Biochemist: The target is the SH3 domain of the peroxisomal membrane protein PEX13 from Caenorhabditis elegans: APHYTAQALFDFQASNEQELSFMNGETLRVAPKEEQPRVRGWLLASVADGSRIGLVPINYVRIVGK

The starting binder is a nanobody: EVQLQASGGGLVQAGGSLRLSCAASGSILDFFSLAWYRQSPGKERELVAKSKFGFLTYADSVKGRFTISNDAAKNTVDLQMNSLKPEDTAVYYCNARPIVLGRPPDDDNNVWGQGTQVTVSS

The two are predicted to dock like this:
Amino acid sequence: APHYTAQALFDFQASNEQELSFMNGETLRVAPKEEQPRVRGWLLASVADGSRIGLVPINYVRIVGK
Amino acid sequence: EVQLQASGGGLVQAGGSLRLSCAASGSILDFFSLAWYRQSPGKERELVAKSKFGFLTYADSVKGRFTISNDAAKNTVDLQMNSLKPEDTAVYYCNARPIVLGRPPDDDNNVWGQGTQVTVSS
Repeated sequence: APHYTAQALFDFQASNEQELSFMNGETLRVAPKEEQPRVRGWLLASVADGSRIGLVPINYVRIVGK
Repeated sequence: EVQLQASGGGLVQAGGSLRLSCAASGSILDFFSLAWYRQSPGKERELVAKSKFGFLTYADSVKGRFTISNDAAKNTVDLQMNSLKPEDTAVYYCNARPIVLGRPPDDDNNVWGQGTQVTVSS
């Protein structure tokens, strides 16, 4: 399934190796539902070029399309 | 408590192929890291292949010959081993590191499976 596109609403600094850091306004690619872990409040996402991947807080991003 | 079970080992001739599977009692999607290690007699356990949220790394000795992959339908992490050599003979172990939110991960939350023997004959 295709990834979704999201826009970051805030800066986020990862607190551990599982999380993805990003800047306000950054475009992120959110993994499709079948690739998401079952953790409430977080989404698996990557930076646009795929070079970094990790969990992002769901309320820090807005899904804007595929 | 999550448990891992490795399977698929056996005896195979050099140049052959073998596919190992690691079944998890919980969803493999709830791990940030899934890996295969191996240990030969008299040597320390070494990393063979690792998937961190799907970002793959391989030991130099197996690059191009081994492929790690997830199978969400079977809830397994698999290791496809092609072009096997006698030096690949070892006990193979799967390893997982669960997602633990709200606190730093540490080395004590690794989960190890029982090993499966791979023997490659000349």

How does it sit?

Structural biologist: All structures and outcomes here are computed predictions, untested by experiment. Numbering runs sequentially along each chain, not by an antibody scheme.

In CDR1, Asp30 forms a salt bridge with target Arg38, and Phe32 rests against target Glu17 and Gln18. In CDR2, Lys52 hydrogen-bonds to the backbone of target Glu17, while Phe53 lies across target Gln18 and the strand residues Leu44, Ile53, Gly54 and Leu55. In CDR3, Arg97 pairs with target Glu17, and Val100 makes a backbone hydrogen bond to target Gln18. Ile99 meets target Pro37, Leu101 covers target Val39 and Trp42, and Pro105 leans on target Asn16.

Biochemist: What does P98L/L101P do? Pro98 only grazes target Gln18, while Leu101 covers target Val39 and Trp42.

Structural biologist: It ranks higher and becomes the parent sequence, the design that further edits build on. Pro101 keeps both contacts, Leu98 still grazes target Gln18, and binder Arg103 gains a backbone hydrogen bond to target Asn16. SH3 domains commonly cradle proline against a tryptophan, so Pro101 may suit this spot, though the two edits cannot be separated.

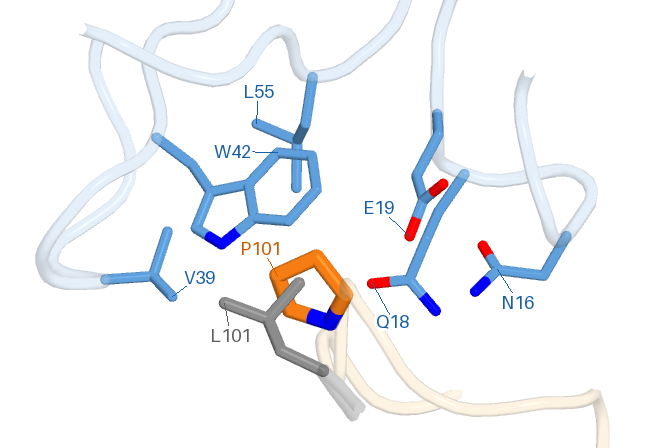
L101P beside target Val39 and Trp42, with the old side chain in gray, the new one in orange and target residues in blue. Throughout, dashed lines are the polar contacts of just the one model drawn; the description keeps to bonds found in a majority of the models.

Biochemist: And R97A/L98W/G102R? Arg97 pairs with target Glu17, Leu98 skims target Gln18, and Gly102 lightly contacts target Asn16, Glu19 and Trp42.

Structural biologist: That mutant ranks lower. Arg102 bridges to target Glu19 and lies against Trp42, binder Lys50 picks up target Glu17, and Trp98 stays marginal. But Ala97 loses the salt bridge, and binder Arg103 and Pro105 lose their hold on target Asn16. The new charge pairs apparently fail to repay those losses.

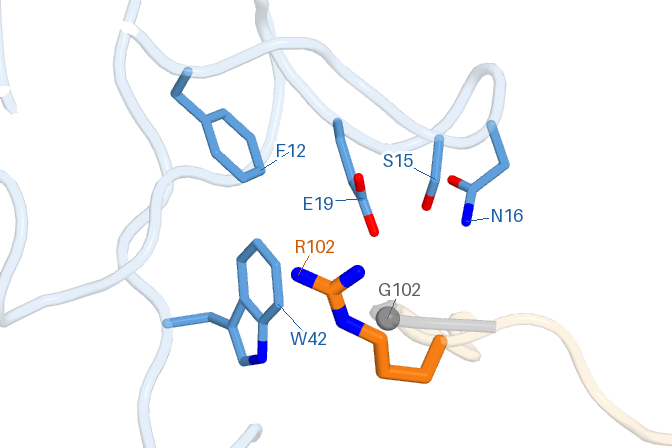
G102R near target Asn16, Glu19 and Trp42.

Biochemist: What about F53S/F55V/P101E? Phe53 lies on the target's strands, Phe55 brushes target Gly50, Ser51 and Ile53, and Pro101 sits on target Val39 and Trp42.

Structural biologist: It ranks far lower, with no reliable placement from which to read contacts. Serine gives up a broad aromatic surface and glutamate brings charge to a nonpolar patch; either could be costly.

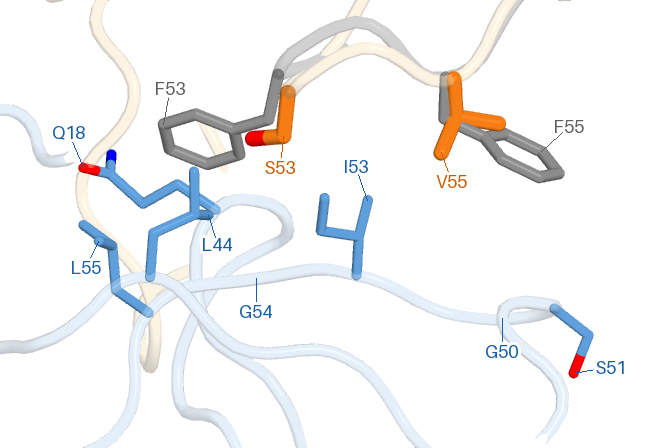
F53S/F55V laid onto the parent's pose, near target Leu44, Ser51, Ile53 and Leu55.

Biochemist: Take L34M/L98P/P101L. Leu34 makes no lasting contact, Leu98 grazes target Gln18, and Pro101 meets target Val39 and Trp42.

Structural biologist: The combination is predicted to be very harmful, and the binding mode becomes uncertain. This is the starting sequence plus Met34, so it undoes the earlier gain, and methionine might also disturb the support beneath the loops.

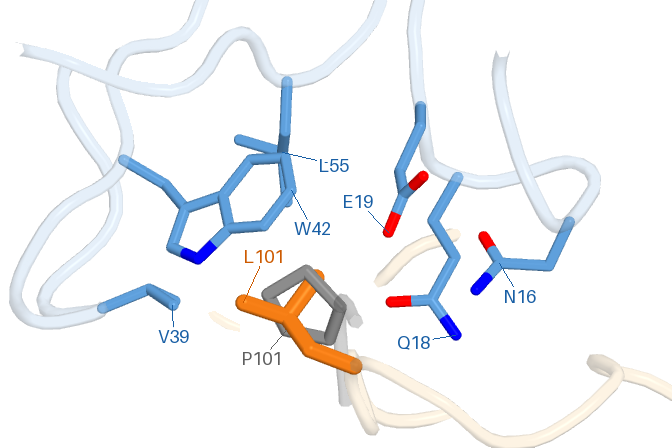
P101L beside target Gln18, Val39 and Trp42.

Biochemist: How does P101T/G102A fare? Both old residues adjoin target Trp42, proline closely and glycine lightly.

Structural biologist: It ranks far below the parent, without a dependable complex. Proline restrains the backbone, while glycine permits angles other residues resist, so the pair may shape the loop in a way threonine and alanine cannot.

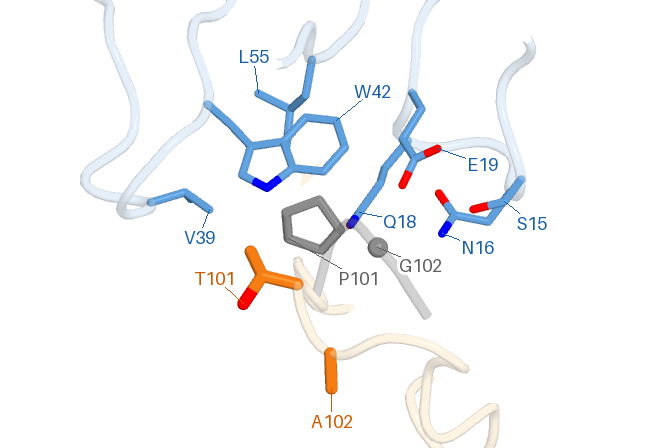
P101T/G102A near target Glu19, Val39 and Trp42.

Biochemist: Consider F32L/F53M/P101L. Phe32 rests on target Glu17 and Gln18, Phe53 on the target's strands, and Pro101 on target Trp42 and Val39.

Structural biologist: These edits are predicted to be strongly harmful, leaving the nanobody's position unresolved. All the replacements are hydrophobic, which suggests that ring shape matters as well as greasiness.

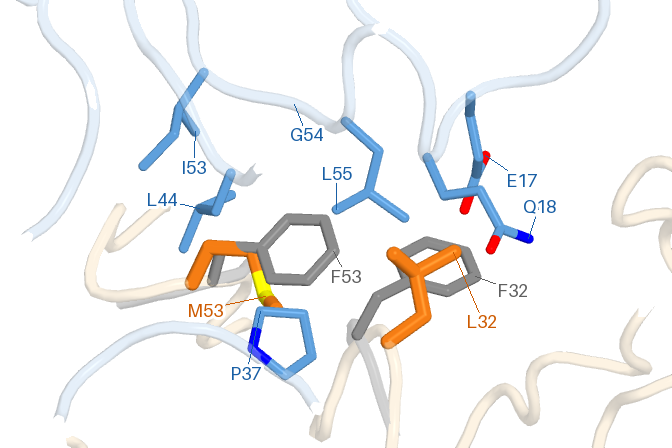
F53M/F32L laid onto the parent's pose, near target Glu17, Gln18, Leu44 and Leu55.

Biochemist: And F32L/R97I/G102D? Phe32 and Arg97 both engage target Glu17, and Gly102 skims target Glu19.

Structural biologist: The mutant ranks far lower and has no trustworthy pose. Isoleucine cannot form the salt bridge, and aspartate would put negative charge beside an acidic target loop, both plausible penalties.

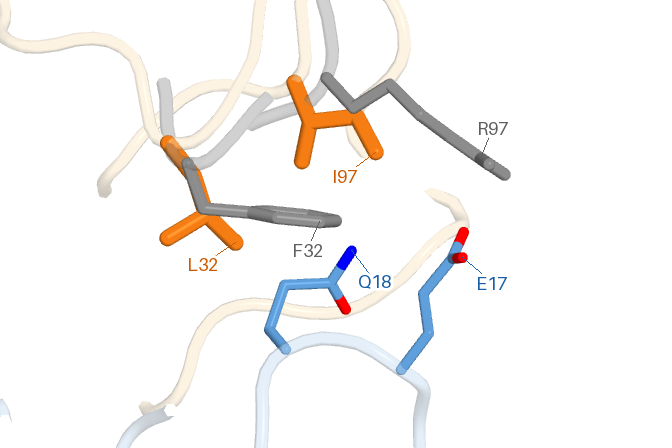
F32L/R97I beside target Glu17 and Gln18.

Biochemist: What happens with F32Y/F53Y/I99Y? Both phenylalanines contact target Gln18, and in the parent Ile99 meets target Pro37 and Val39.

Structural biologist: The predicted harm is large, and no clear arrangement emerges. The added hydroxyls may lack room or partners, or tyrosine may be too bulky at binder position 99.

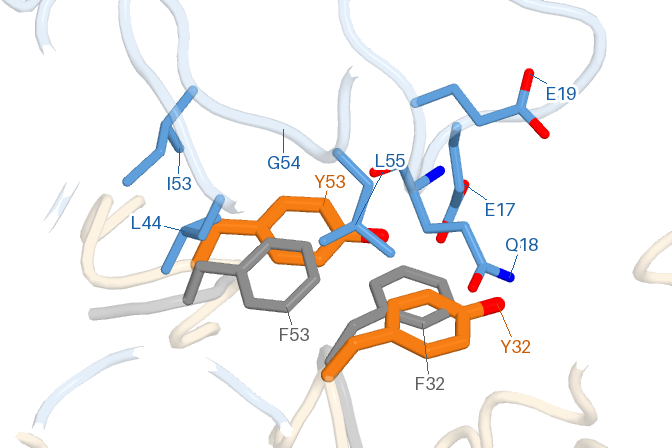
F53Y/F32Y laid onto the parent's pose, near target Glu17, Gln18, Leu44 and Ile53.

Biochemist: How about I99L/P101L/R103S? Ile99 touches target Pro37 and Val39, Pro101 touches target Val39 and Trp42, and Arg103's backbone bonds to target Asn16.

Structural biologist: It ranks lower. Leu99 trades target Pro37 for Gln18, Leu101 keeps target Val39 but loses Trp42, and Ser103 disengages. Binder Lys50 and Lys52 gain contacts with target Glu17, yet the looser CDR3 fit probably outweighs them.

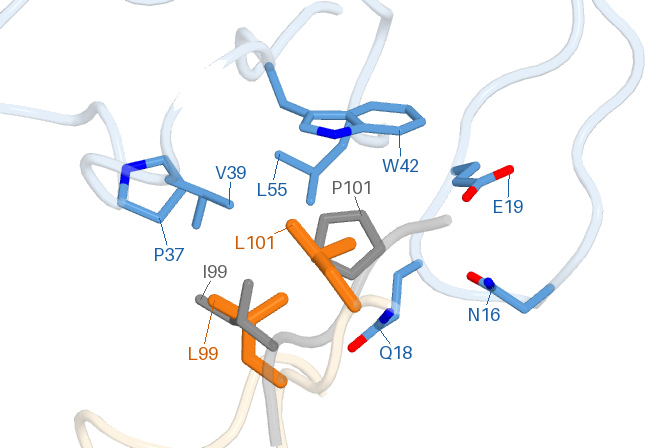
I99L/P101L near target Gln18, Pro37, Val39 and Trp42.

Biochemist: And F32K/V100S? Phe32 lies against target Glu17 and Gln18, and Val100's backbone bonds to that same Gln18.

Structural biologist: This pair ranks far lower, with the docking left uncertain. Lysine might have paired with target Glu17, but it lacks a flat face. Serine retains the backbone groups, though it may hold them less firmly than branched valine.

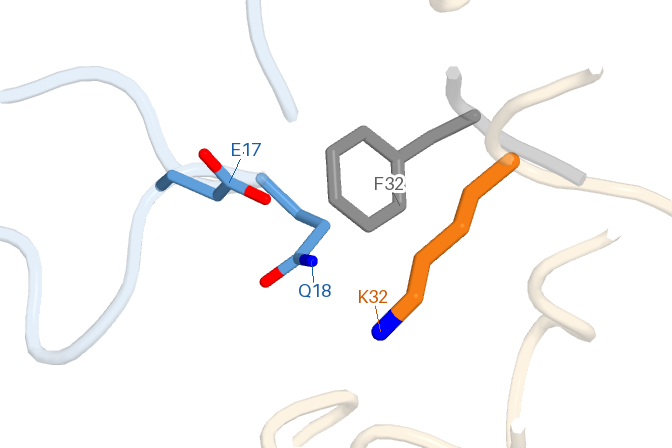
F32K beside target Glu17 and Gln18.

Biochemist: What of K52S/F55Y/L98A? Lys52 bonds to target Glu17's backbone, Phe55 brushes target Gly50, Ser51 and Ile53, and Leu98 grazes target Gln18.

Structural biologist: They are predicted to be very harmful together, and no placement is convincing. Shrinking binder residues 52 and 98 may remove useful bulk, but the contacts do not identify a cause.

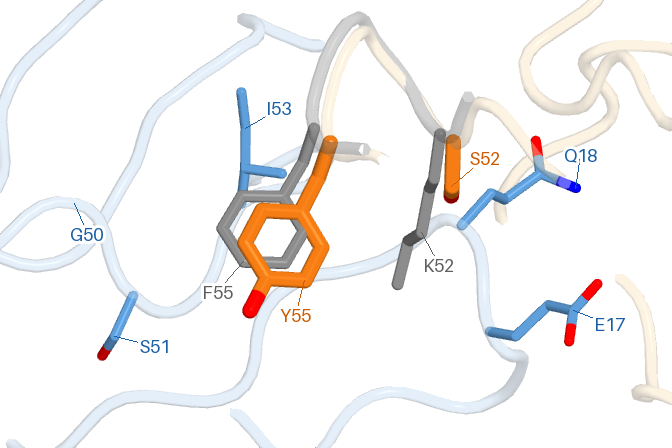
F55Y/K52S near target Glu17, Ser51 and Ile53.

Biochemist: Take L98N/G102P. Leu98 makes only slight contact with target Gln18, as does Gly102 with target Asn16, Glu19 and Trp42.

Structural biologist: The mutant ranks far lower and lacks a reliable pose. Such light contacts hardly explain that. Loop shape might, since proline restricts the backbone and removes its amide hydrogen.

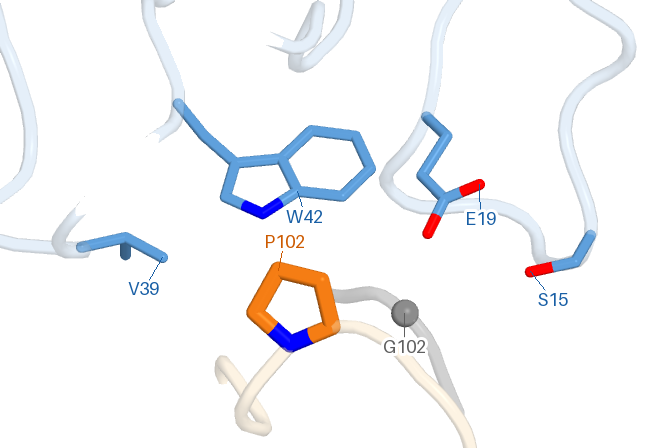
G102P near target Glu19, Val39 and Trp42.

Biochemist: And F32L/L98I/R103S? Phe32 rests on target Glu17 and Gln18, Leu98 skims that Gln18, and Arg103 bonds through its backbone to target Asn16.

Structural biologist: It falls far below the parent in rank, its position unsettled. R103S appeared earlier in a mutant that kept a pose, whereas F32L has not, so I suspect the lost ring without being able to isolate it.

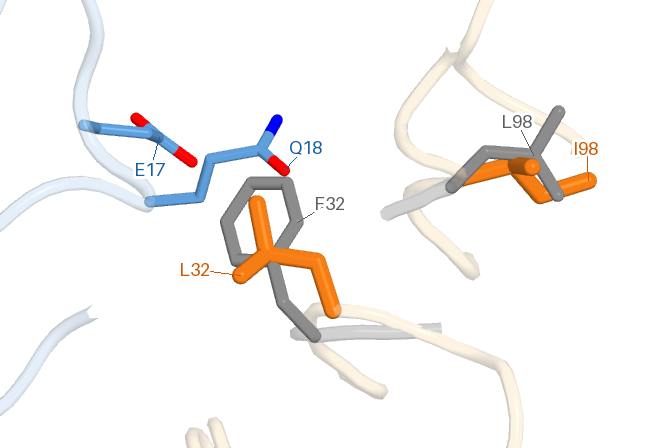
F32L/L98I laid onto the parent's pose, beside target Glu17 and Gln18.

Biochemist: What about K52R/I99H/G102S? Lys52 bonds to target Glu17, Ile99 meets target Pro37 and Val39, and Gly102 brushes target Trp42.

Structural biologist: The prediction is strongly harmful, with no credible complex. Arginine preserves the charge, but histidine makes a nonpolar contact more polar, and serine may hinder a turn that glycine allows.

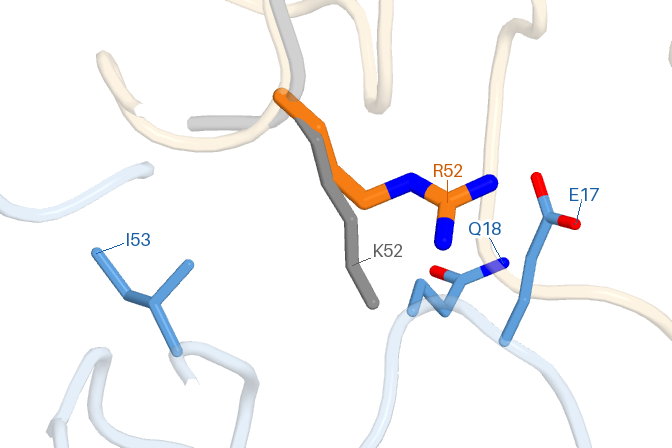
K52R laid onto the parent's pose, near target Glu17, Gln18 and Ile53.

Biochemist: Consider F55R/P104R/N110D. Phe55 brushes target Gly50, Ser51 and Ile53, while Pro104 and Asn110 make no persistent contact.

Structural biologist: This ranks higher and becomes the parent sequence. Arg55 lies along target Ile53 and hydrogen-bonds to the backbone of target Ser51, a fitting use of its long stem and polar tip. Binder Lys50 gains a salt bridge to target Glu17, and Leu98 a backbone hydrogen bond to target Gln18. Arg104 and Asp110 stay off the target but could contribute through loop shape.

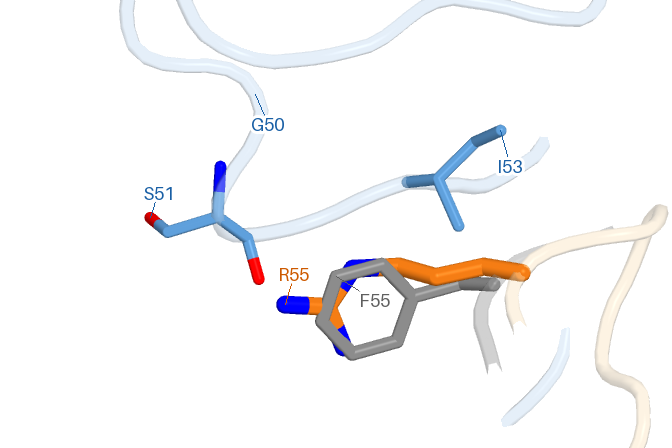
F55R beside target Gly50, Ser51 and Ile53.

Biochemist: And K52F/P105A/N109D? Lys52 now both hydrogen-bonds to and rests against target Glu17, Pro105 skims target Ser15 and Asn16, and Asn109 grazes target Gln18.

Structural biologist: The set is predicted to be helpful and is carried forward. Phe52 settles against target Ile53 instead of Glu17, Ala105 and Asp109 make no lasting contact, and binder Lys50 loses its salt bridge. More nonpolar coverage of target Ile53 may outweigh the lost polar contacts, although no edit is tested alone.

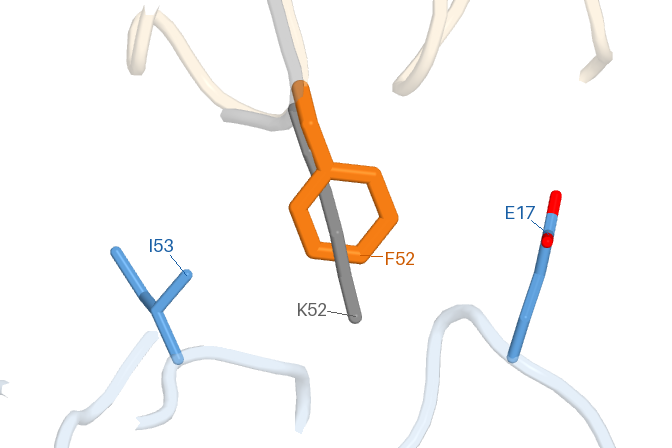
K52F near target Glu17 and Ile53.

Biochemist: Which design is best overall?

Structural biologist: The one carrying K52F/F55R/P98L/L101P/P104R/P105A/N109D/N110D, which ranks far higher than the start and has a confidently predicted interface: EVQLQASGGGLVQAGGSLRLSCAASGSILDFFSLAWYRQSPGKERELVAKSFFGRLTYADSVKGRFTISNDAAKNTVDLQMNSLKPEDTAVYYCNARLIVPGRRADDDDDVWGQGTQVTVSS

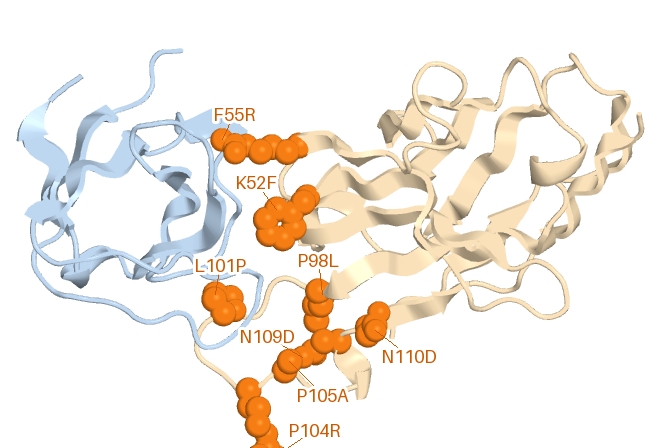
The whole final complex, with the target in pale blue, the binder in pale orange and side chains that differ from the start as orange spheres.

Biochemist: So what does this target want from a binder?

Structural biologist: The predictions favor nonpolar packing alongside a hydrogen-bonded CDR3 backbone. In the final model, binder Pro101 nestles among target Gln18, Val39, Trp42 and Leu55, with Ile99 also on target Val39. Binder Leu98 and Val100 make backbone hydrogen bonds to target Gln18, Gly102 to target Glu19, and Arg103 to target Asn16.

They also favor phenylalanine at binder position 32, against target Glu17 and Gln18, and at 53, over target Gln18, Leu44, Gly54 and Leu55. Target Ile53 suits the ring of binder Phe52 and the stem of Arg55, which now hydrogen-bonds to target Gly50's backbone. Positive charge is favored at binder position 97, opposite target Glu17.

The predictions argue against replacing binder Phe32, Phe53, Arg97, Ile99, Pro101 or Gly102, even with similar residues, and against giving up CDR3 contacts to gain a salt bridge. Because the edits all came in groups, these preferences are inferences from the overall pattern.